# Tuning a minibinder against integrase

The target is integrase, possibly a single domain of it: MGRKPTRNKNLPPGMRARHRGKVTYYYYDHGGKPRREEPLGTDFVLAVRRWSEIEQTELPKALAPTINDAFAAYIRDVLPGKAQSSQQANLVQIGLLKKFFDGAPLEEIEPMHVKQYMHWRHKKAIEWYESKKRPAPPNAGRVRANRDIEVLSHMFNFAREIGMTKAANPCLGIKKYSESGRDVYVEDDLFRKVYDHADQPTRDAMDLAYLTGQRPQDTLLHDERDIRDNFLHIDQGKTGKKLRMEVTGELMAVINRIRARKAEYKIVSTALVVNEKGERMTLDTLQRRFRDARRKAGVRDNEFQFRDLRAKAGTDKTDSTGDIRQAQRQLGHTSVTMTEHYVRNRRGDKVKPTK

The starting design is a 90-residue minibinder: MVKDKEKKFILDTEIGELTVHLEIKDDILHLKIKVGGSIVGTIELPLGNVFDPGEYKPMNDLLQLLFDDEDITFENSRIIKEKIKELLNE

Predicted starting complex, target first:
Amino acid sequence: MGRKPTRNKNLPPGMRARHRGKVTYYYYDHGGKPRREEPLGTDFVLAVRRWSEIEQTELPKALAPTINDAFAAYIRDVLPGKAQSSQQANLVQIGLLKKFFDGAPLEEIEPMHVKQYMHWRHKKAIEWYESKKRPAPPNAGRVRANRDIEVLSHMFNFAREIGMTKAANPCLGIKKYSESGRDVYVEDDLFRKVYDHADQPTRDAMDLAYLTGQRPQDTLLHDERDIRDNFLHIDQGKTGKKLRMEVTGELMAVINRIRARKAEYKIVSTALVVNEKGERMTLDTLQRRFRDARRKAGVRDNEFQFRDLRAKAGTDKTDSTGDIRQAQRQLGHTSVTMTEHYVRNRRGDKVKPTK
Amino acid sequence: MVKDKEKKFILDTEIGELTVHLEIKDDILHLKIKVGGSIVGTIELPLGNVFDPGEYKPMNDLLQLLFDDEDITFENSRIIKEKIKELLNE
Repeated sequence: MGRKPTRNKNLPPGMRARHRGKVTYYYYDHGGKPRREEPLGTDFVLAVRRWSEIEQTELPKALAPTINDAFAAYIRDVLPGKAQSSQQANLVQIGLLKKFFDGAPLEEIEPMHVKQYMHWRHKKAIEWYESKKRPAPPNAGRVRANRDIEVLSHMFNFAREIGMTKAANPCLGIKKYSESGRDVYVEDDLFRKVYDHADQPTRDAMDLAYLTGQRPQDTLLHDERDIRDNFLHIDQGKTGKKLRMEVTGELMAVINRIRARKAEYKIVSTALVVNEKGERMTLDTLQRRFRDARRKAGVRDNEFQFRDLRAKAGTDKTDSTGDIRQAQRQLGHTSVTMTEHYVRNRRGDKVKPTK
Repeated sequence: MVKDKEKKFILDTEIGELTVHLEIKDDILHLKIKVGGSIVGTIELPLGNVFDPGEYKPMNDLLQLLFDDEDITFENSRIIKEKIKELLNE
């Protein structure tokens, strides 16, 4: 059974509180005739810190600011200045940190406890995969632990800046995990294995996601009405960023393939990625069908996720090689209805490592 | 008009238990996800839009922050959507 906060918190000796409507004002009582009171402000935690400075004493343990107090101030005063996606990510991280540290006083959090948190994150991730009888990534939870510690560190620095604590930042000098997390580059042969087991709508989604470098959700929203003046107009939902992608080369070929199939089956939808009924493919259906294709190909979940196509596109664009991309275009173009006579020649061309 | 309703359930995840709170109020579905007692994400949808694929993007983005595995993200997204359907049909 937890205690509720009360208006009449136990005050340190010599501190007074005056309640004025919804606001409480704190004072240090210097005594004397007439009595002299020094204002300590309206924030109880800061008032206790200021009280301790006047008393030239360490804070009583029961009144010491906790990690919950510090994160409450951080959420109120720091988080609103961050991008919306960062705010959301930080709230998840803060929730986990508060769960592990369970209201610990800031001054009691030491570097060894930060290391213990990092091990806890990794261990919990591994245990969860094992409980689901799924192979755990070797680095399960480790990259996230690093990101959580960055938030913890930033909060500690903030707490010091506002005078909530004088304790050293326990995150300084902590060796983070090596970050080999989702640094997966999907090789062309792995892409081909999954592609060859995918149905045609899923292949369309894979081709479009790779060629445009867009997230799965945005890829599924591509529409013929967004193709104007030979450009595919893209409005990235997560960032609100707008871009225009020229419809040439492989992208044009994929779009023409889709249009031809829609015309053959008399599909009236303007969506680019459509199911067999001619309806816009949903994210849930795409993920299920991609998973099925990956499973049939004998490819493990951690080797190739649909979102990796965006990273592959970025890497391949940076490397500026045509050989691997040309092989992919030929394989994608010939996998449905075409006769392959010169696959050997295209594979025999100079193939550079992607990296 | 749909009566005010709510449902809470727990997702067992690789980072521990997520608490999901679904609430229908004034024909708006409110979805709140909590970690360690803190609300980490909220989604508000008019009831006519709850199965539009684009309307779940904020939820999918949040789940992708939690999981590296797309299959796990998909499965948890599906569970939440099924709970929403159950609530709407009560």

Every structure and binding outcome here is computed rather than measured.

## Variant 1: K57R and L87F

Lys57, in the binder's first helix, only grazes the target's Gln217, while Leu87, in the second helix, has no lasting target contact. If we introduce K57R and L87F, what we see is tighter predicted binding, and this becomes the running best.

Arg57 lies against the target's Gln217, Leu221 and Gly237, forms a salt bridge with Asp218 and hydrogen-bonds to the backbone of Asp235. Phe87 stays out of the interface. Arginine's longer reach and broad charged tip probably explain the gain, though neither substitution is tested alone.

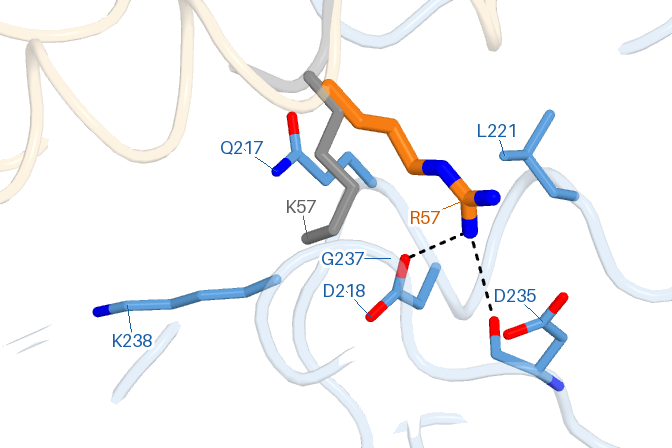
K57R, with the old side chain in gray, the new one in orange, and target residues including Gln217, Asp218 and Asp235 in blue. Throughout, dashed lines are the polar contacts of just the one model drawn; the text counts only contacts that most of the models share.

## Variant 2: E14P and N60Y

The binder's loop residue Glu14 rests on the target's Trp128 and hydrogen-bonds to Tyr129. Asn60, in the binder's first helix, hydrogen-bonds to target Gln217. The E14P and N60Y form is predicted to grip the target more tightly, so both are carried forward.

Pro14 keeps the Trp128 contact without the hydrogen bond, and Tyr60 spans target Gln217 and Leu283. Proline may stiffen the loop and the tyrosine ring may bury more surface; either could account for the improvement.

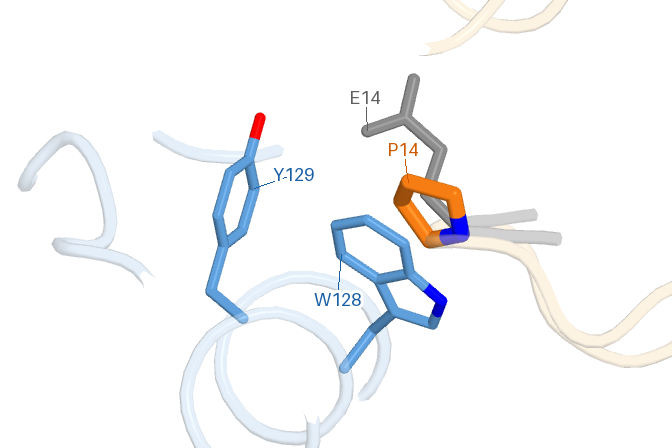
E14P beside the target's Trp128 and Tyr129.

## Variant 3: P14Y and F67W

Binder Pro14 sits against target Trp128, and Phe67, in the loop between the binder's helices, brushes target Arg144. Under P14Y and F67W, predicted affinity goes down sharply, and the running best stands.

The variant cannot be placed reliably on the target, so there are no new contacts to read. Both substitutions add bulk to loops that may lack room for it.

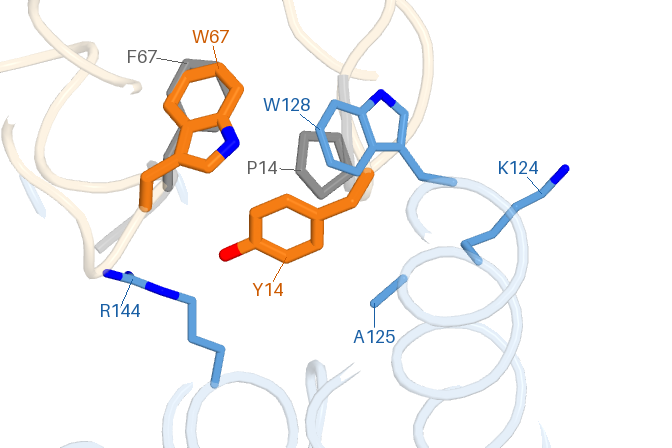
P14Y and F67W laid onto the earlier design's pose, with target Lys124, Ala125, Trp128 and Arg144.

## Variant 4: D12I and D69T

Asp12, in the binder's first strand, makes a salt bridge with target Lys132 and a backbone hydrogen bond to Trp128. The binder's loop residue Asp69 hydrogen-bonds to target Gln305. With D12I and D69T introduced, we see much looser predicted binding, and neither is kept.

No dependable binding arrangement emerges. Removing two negative charges plausibly hurts against a surface rich in lysine and arginine, but their effects cannot be separated.

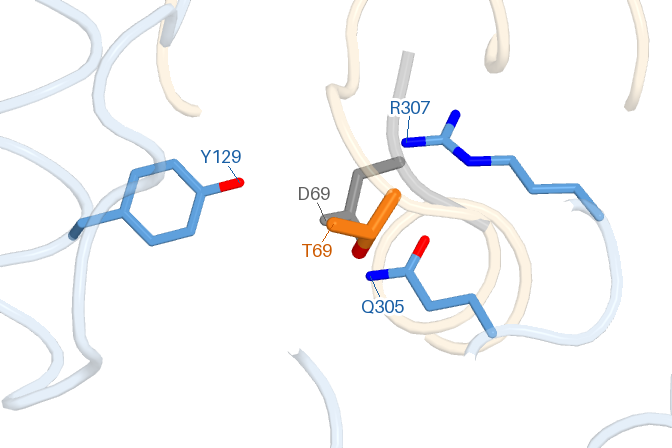
D69T with the target's Tyr129, Gln305 and Arg307.

## Variant 5: E70S

Glu70, at the start of the binder's second helix, nestles against target Gln305, Phe306 and Arg307, hydrogen-bonding to the backbone of the last two. The E70S form grips the target far less tightly in the prediction, so Glu70 stays.

This single substitution is enough to leave the binder's placement uncertain. Serine is probably too short to reach the backbone groups that hold glutamate's carboxylate, which suggests that Glu70 is an anchor.

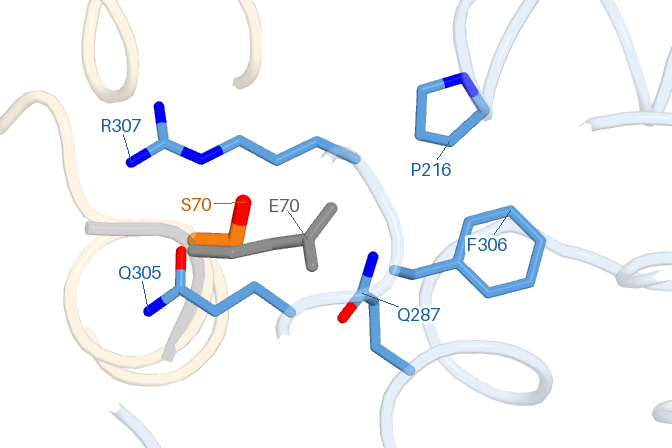
E70S laid onto the earlier design's pose, near target Gln305, Phe306 and Arg307.

## Variant 6: G16W

Gly16, in a binder loop, makes only glancing contact with target Lys99. Under G16W, computed affinity falls steeply, and the running best is unchanged.

The modelled complex is too uncertain to show why. Glycine fits tight spaces and allows backbone angles that other residues resist, so tryptophan may crowd the target or distort the loop.

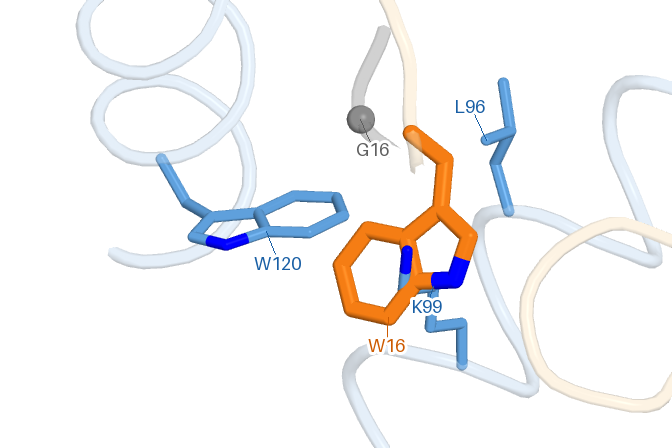
G16W laid onto the earlier design's pose, with target Leu96, Lys99 and Trp120.

## Variant 7: I15V

Ile15, in the same binder loop, lightly touches the target's Leu96, Lys99 and Arg121. If we introduce I15V, the prediction is tighter binding, giving a new running best.

Val15 touches the same residues just as lightly, so the contacts do not explain the gain. Perhaps the smaller branched side chain lets the loop settle more comfortably.

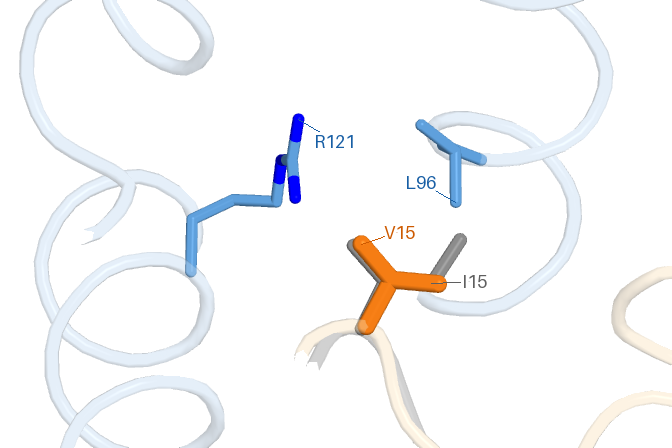
I15V with target Leu96 and Arg121, the old binder laid onto the new pose.

## Variant 8: E55N and D71E

Glu55, in the binder's first helix, has no regular target partner. Asp71, in the second, forms salt bridges with target Arg291 and Arg294 and hydrogen-bonds to Gln305, close to the like-charged Asp301. The E55N and D71E form is expected to hold the target much less tightly and is set aside.

The binder shifts, and Glu71 pairs with target Arg134 and Arg291, giving up Arg294 and Gln305. Binder Asp68 also loses its links to target Arg307. Since position 71 keeps its charge, the extra length is a likely culprit, although E55N may contribute.

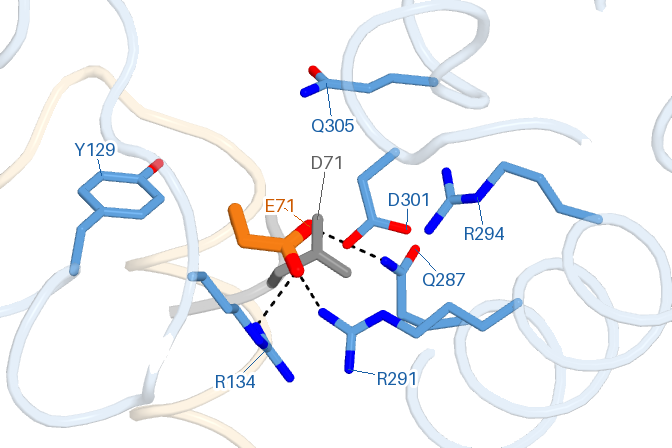
D71E among target residues including Arg134, Arg291, Arg294 and Asp301.

## Variant 9: K8E and I72V

Lys8, in the binder's first strand, makes no consistent target contact, while Ile72, in its second helix, leans on target Trp128 and Tyr129. Under K8E and I72V, predicted affinity goes up, and both join the running best.

Val72 keeps both aromatic contacts, and binder Pro14 now also reaches target Tyr129, though links to target Gln305 and Arg307 are lost elsewhere. Valine may allow a closer fit around the rings. Glu8 has no partner, but its charge could suit this basic target from a distance.

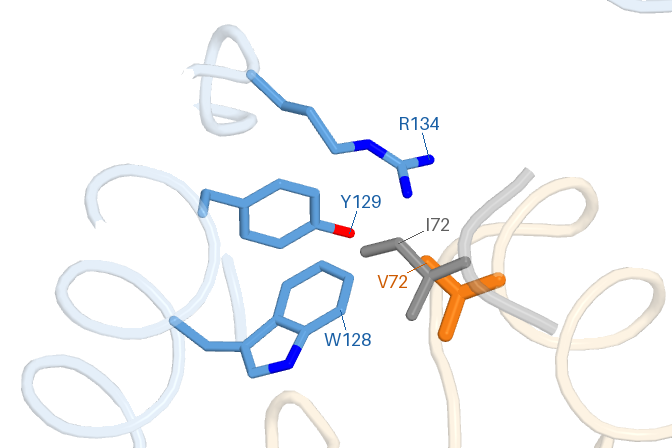
I72V with the target's Trp128, Tyr129 and Arg134.

## Variant 10: R57D and F67L

Binder Arg57 contacts target Gln217 and Gly237 and pairs with Asp218, while binder Phe67 makes a backbone hydrogen bond to target Arg144. Introducing R57D and F67L gives looser predicted binding, so both are dropped.

The binder moves, leaving Asp57 just skimming target Arg288 and Leu67 without a stable contact. An acid at position 57 cannot keep the salt bridge and may be repelled by target Asp218, though F67L could share the blame.

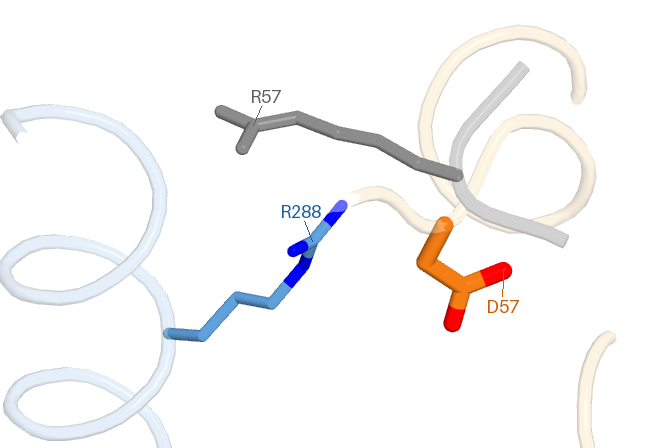
R57D with target Arg288, the old binder laid onto the new pose.

## Variant 11: Q64R and V72L

Gln64, in the binder's first helix, hydrogen-bonds through its backbone to target Arg144, and binder Val72 rests on target Trp128 and Tyr129. The Q64R and V72L form is modelled to grip far less tightly, and the running best holds.

Both new residues keep those contacts, but binder Pro14 loses target Tyr129 and binder Phe74 loses target Leu283. These modest changes do not fully explain so large a drop. Leucine's shape may disturb the fit around the rings, or Arg64 may bring unwelcome positive charge near target Arg144.

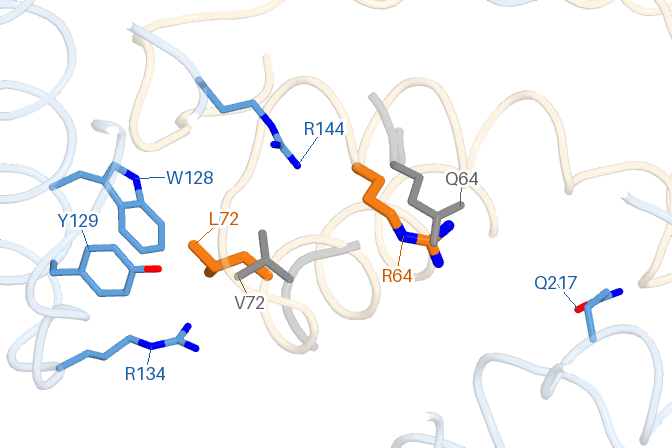
V72L and Q64R with target residues including Trp128, Tyr129 and Arg144.

## Variant 12: Q64E and R78Q

Binder Gln64 has its backbone bond to target Arg144, while Arg78, in the binder's second helix, sits near the target's equally positive Arg288 and Arg291. Under Q64E and R78Q, computed affinity rises, making this the running best.

Glu64 retains the backbone bond, and Gln78 hydrogen-bonds to target Asp284 and Arg288. Binder Tyr60 also gains a hydrogen bond to that aspartate. Trading repulsion for hydrogen bonds is a plausible explanation, and the added negative charge at position 64 may help too.

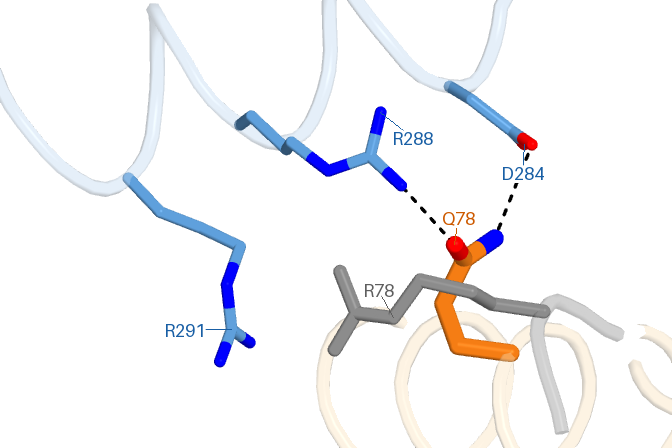
R78Q with the target's Asp284, Arg288 and Arg291.

## Variant 13: T13M and P14F

Thr13, in the binder's first strand, grazes target Trp128, and its neighbour Pro14 fits against target Ala125, Trp128 and Tyr129. If we introduce T13M and P14F, we see far looser predicted binding, and neither is retained.

Met13 brushes target Leu96 and Trp128, and Phe14 keeps proline's partners. Elsewhere, binder Val15 gains contacts, but Val35, Ser38 and Leu65 lose theirs with target Lys99, Lys98 and Gln88, respectively. A large ring at position 14 may unseat neighbouring parts of the interface, which would fit P14Y too, although neither aromatic is tested alone.

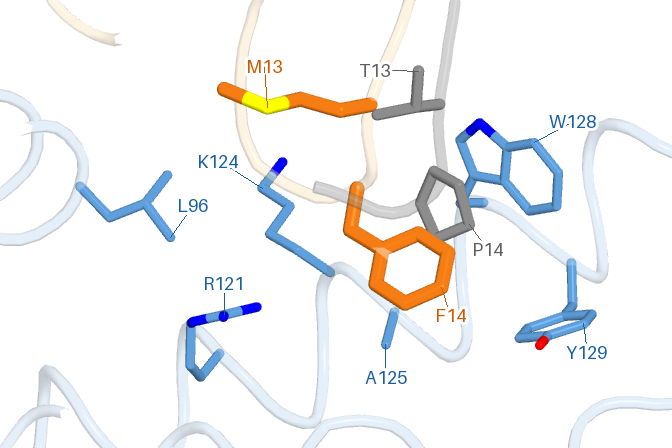
P14F and T13M with target residues including Leu96, Ala125, Trp128 and Tyr129.

## Variant 14: E17D and F74Q

Glu17, in the binder's second strand, just reaches target Lys99. Phe74, in the binder's second helix, lies across target Asp284, Gln287, Arg288 and Arg291. The E17D and F74Q form is predicted to grip less tightly, so the running best stays.

Asp17 keeps the same faint contact. Gln74 hydrogen-bonds to target Asp284 and still touches Gln287, but no longer covers the arginines. The new bonds probably fail to replace a flat ring's packing, though E17D cannot be ruled out.

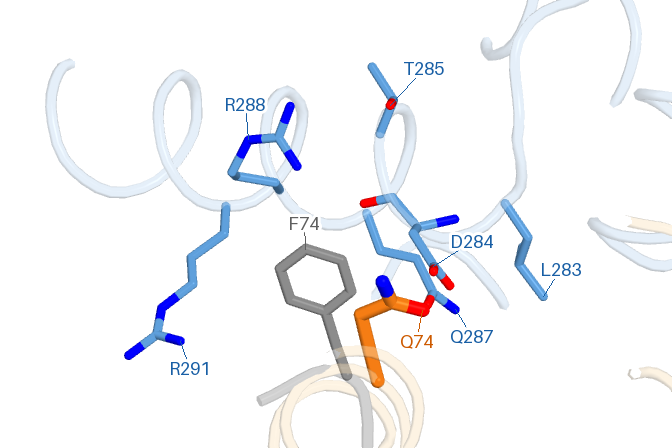
F74Q with target residues including Asp284, Gln287, Arg288 and Arg291.

## Variant 15: L65F and K81E

Leu65, in the binder's first helix, tucks against target Gln88, Ala89 and Val92, with a backbone hydrogen bond to Arg144. Lys81, in the binder's second helix, forms a salt bridge with target Asp284. Under L65F and K81E, predicted affinity drops a long way, and neither is adopted.

Phe65 loses Gln88 while keeping its other partners, and Glu81 has no lasting contact. The broken salt bridge, an awkward fit for the ring, or both may be responsible.

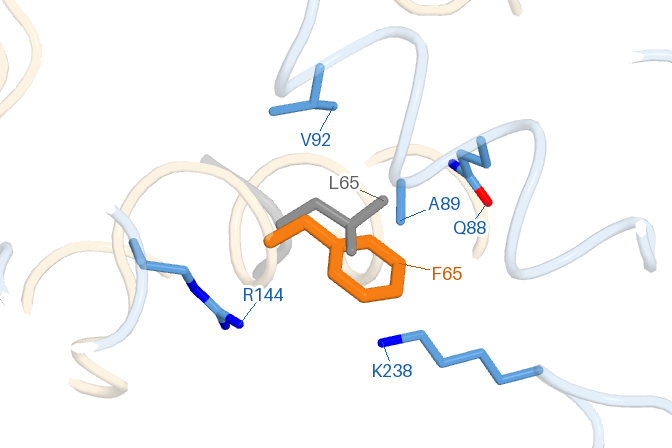
L65F with target residues including Gln88, Ala89, Val92 and Arg144.

## What this target wants from a binder

The overall best is variant 12, which carries K8E, E14P, I15V, K57R, N60Y, Q64E, I72V, R78Q and L87F. It is predicted to bind far better than the starting design, with a confidently modelled interface.

Its sequence is: MVKDKEKEFILDTPVGELTVHLEIKDDILHLKIKVGGSIVGTIELPLGNVFDPGEYRPMYDLLELLFDDEDVTFENSQIIKEKIKEFLNE

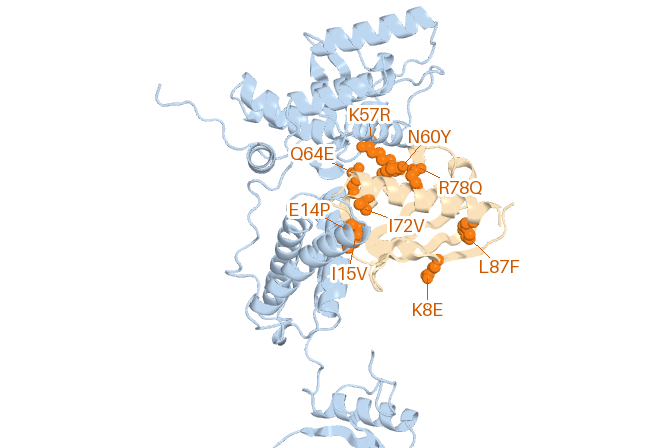
The whole final complex, with the target in pale blue, the binder in pale orange and side chains that differ from the start as orange spheres.

The predictions favor an acidic stretch at binder positions 68 to 71, facing the target's Arg144, Arg291, Arg294, Gln305 and Arg307. Glu70, which reaches the target backbone, has the clearest support, while position 71 appears to suit the shorter aspartate. Charge needs to match locally: binder Arg57 and Lys81 pair with target Asp218 and Asp284, and a neutral glutamine at binder position 78 suits the nearby target arginines.

For packing, the predictions favor compact residues, with binder Pro14 and Val72 against target Trp128 and Tyr129, and Val15 and Gly16 continuing the binder loop after Pro14. Binder Val35, Val40, Leu65 and Leu66 cover the target helix from Gln88 to Lys99. Aromatic rings appear useful at binder positions 60 and 74, which meet the target between Leu283 and Arg291.

The predictions argue most directly against serine at binder position 70 and tryptophan at 16. Paired substitutions also suggest avoiding large rings at 14 and 65, leucine at 72, arginine at 64, replacement of Phe67, loss of the acids at 12 and 69, and charge reversal at 57 or 81.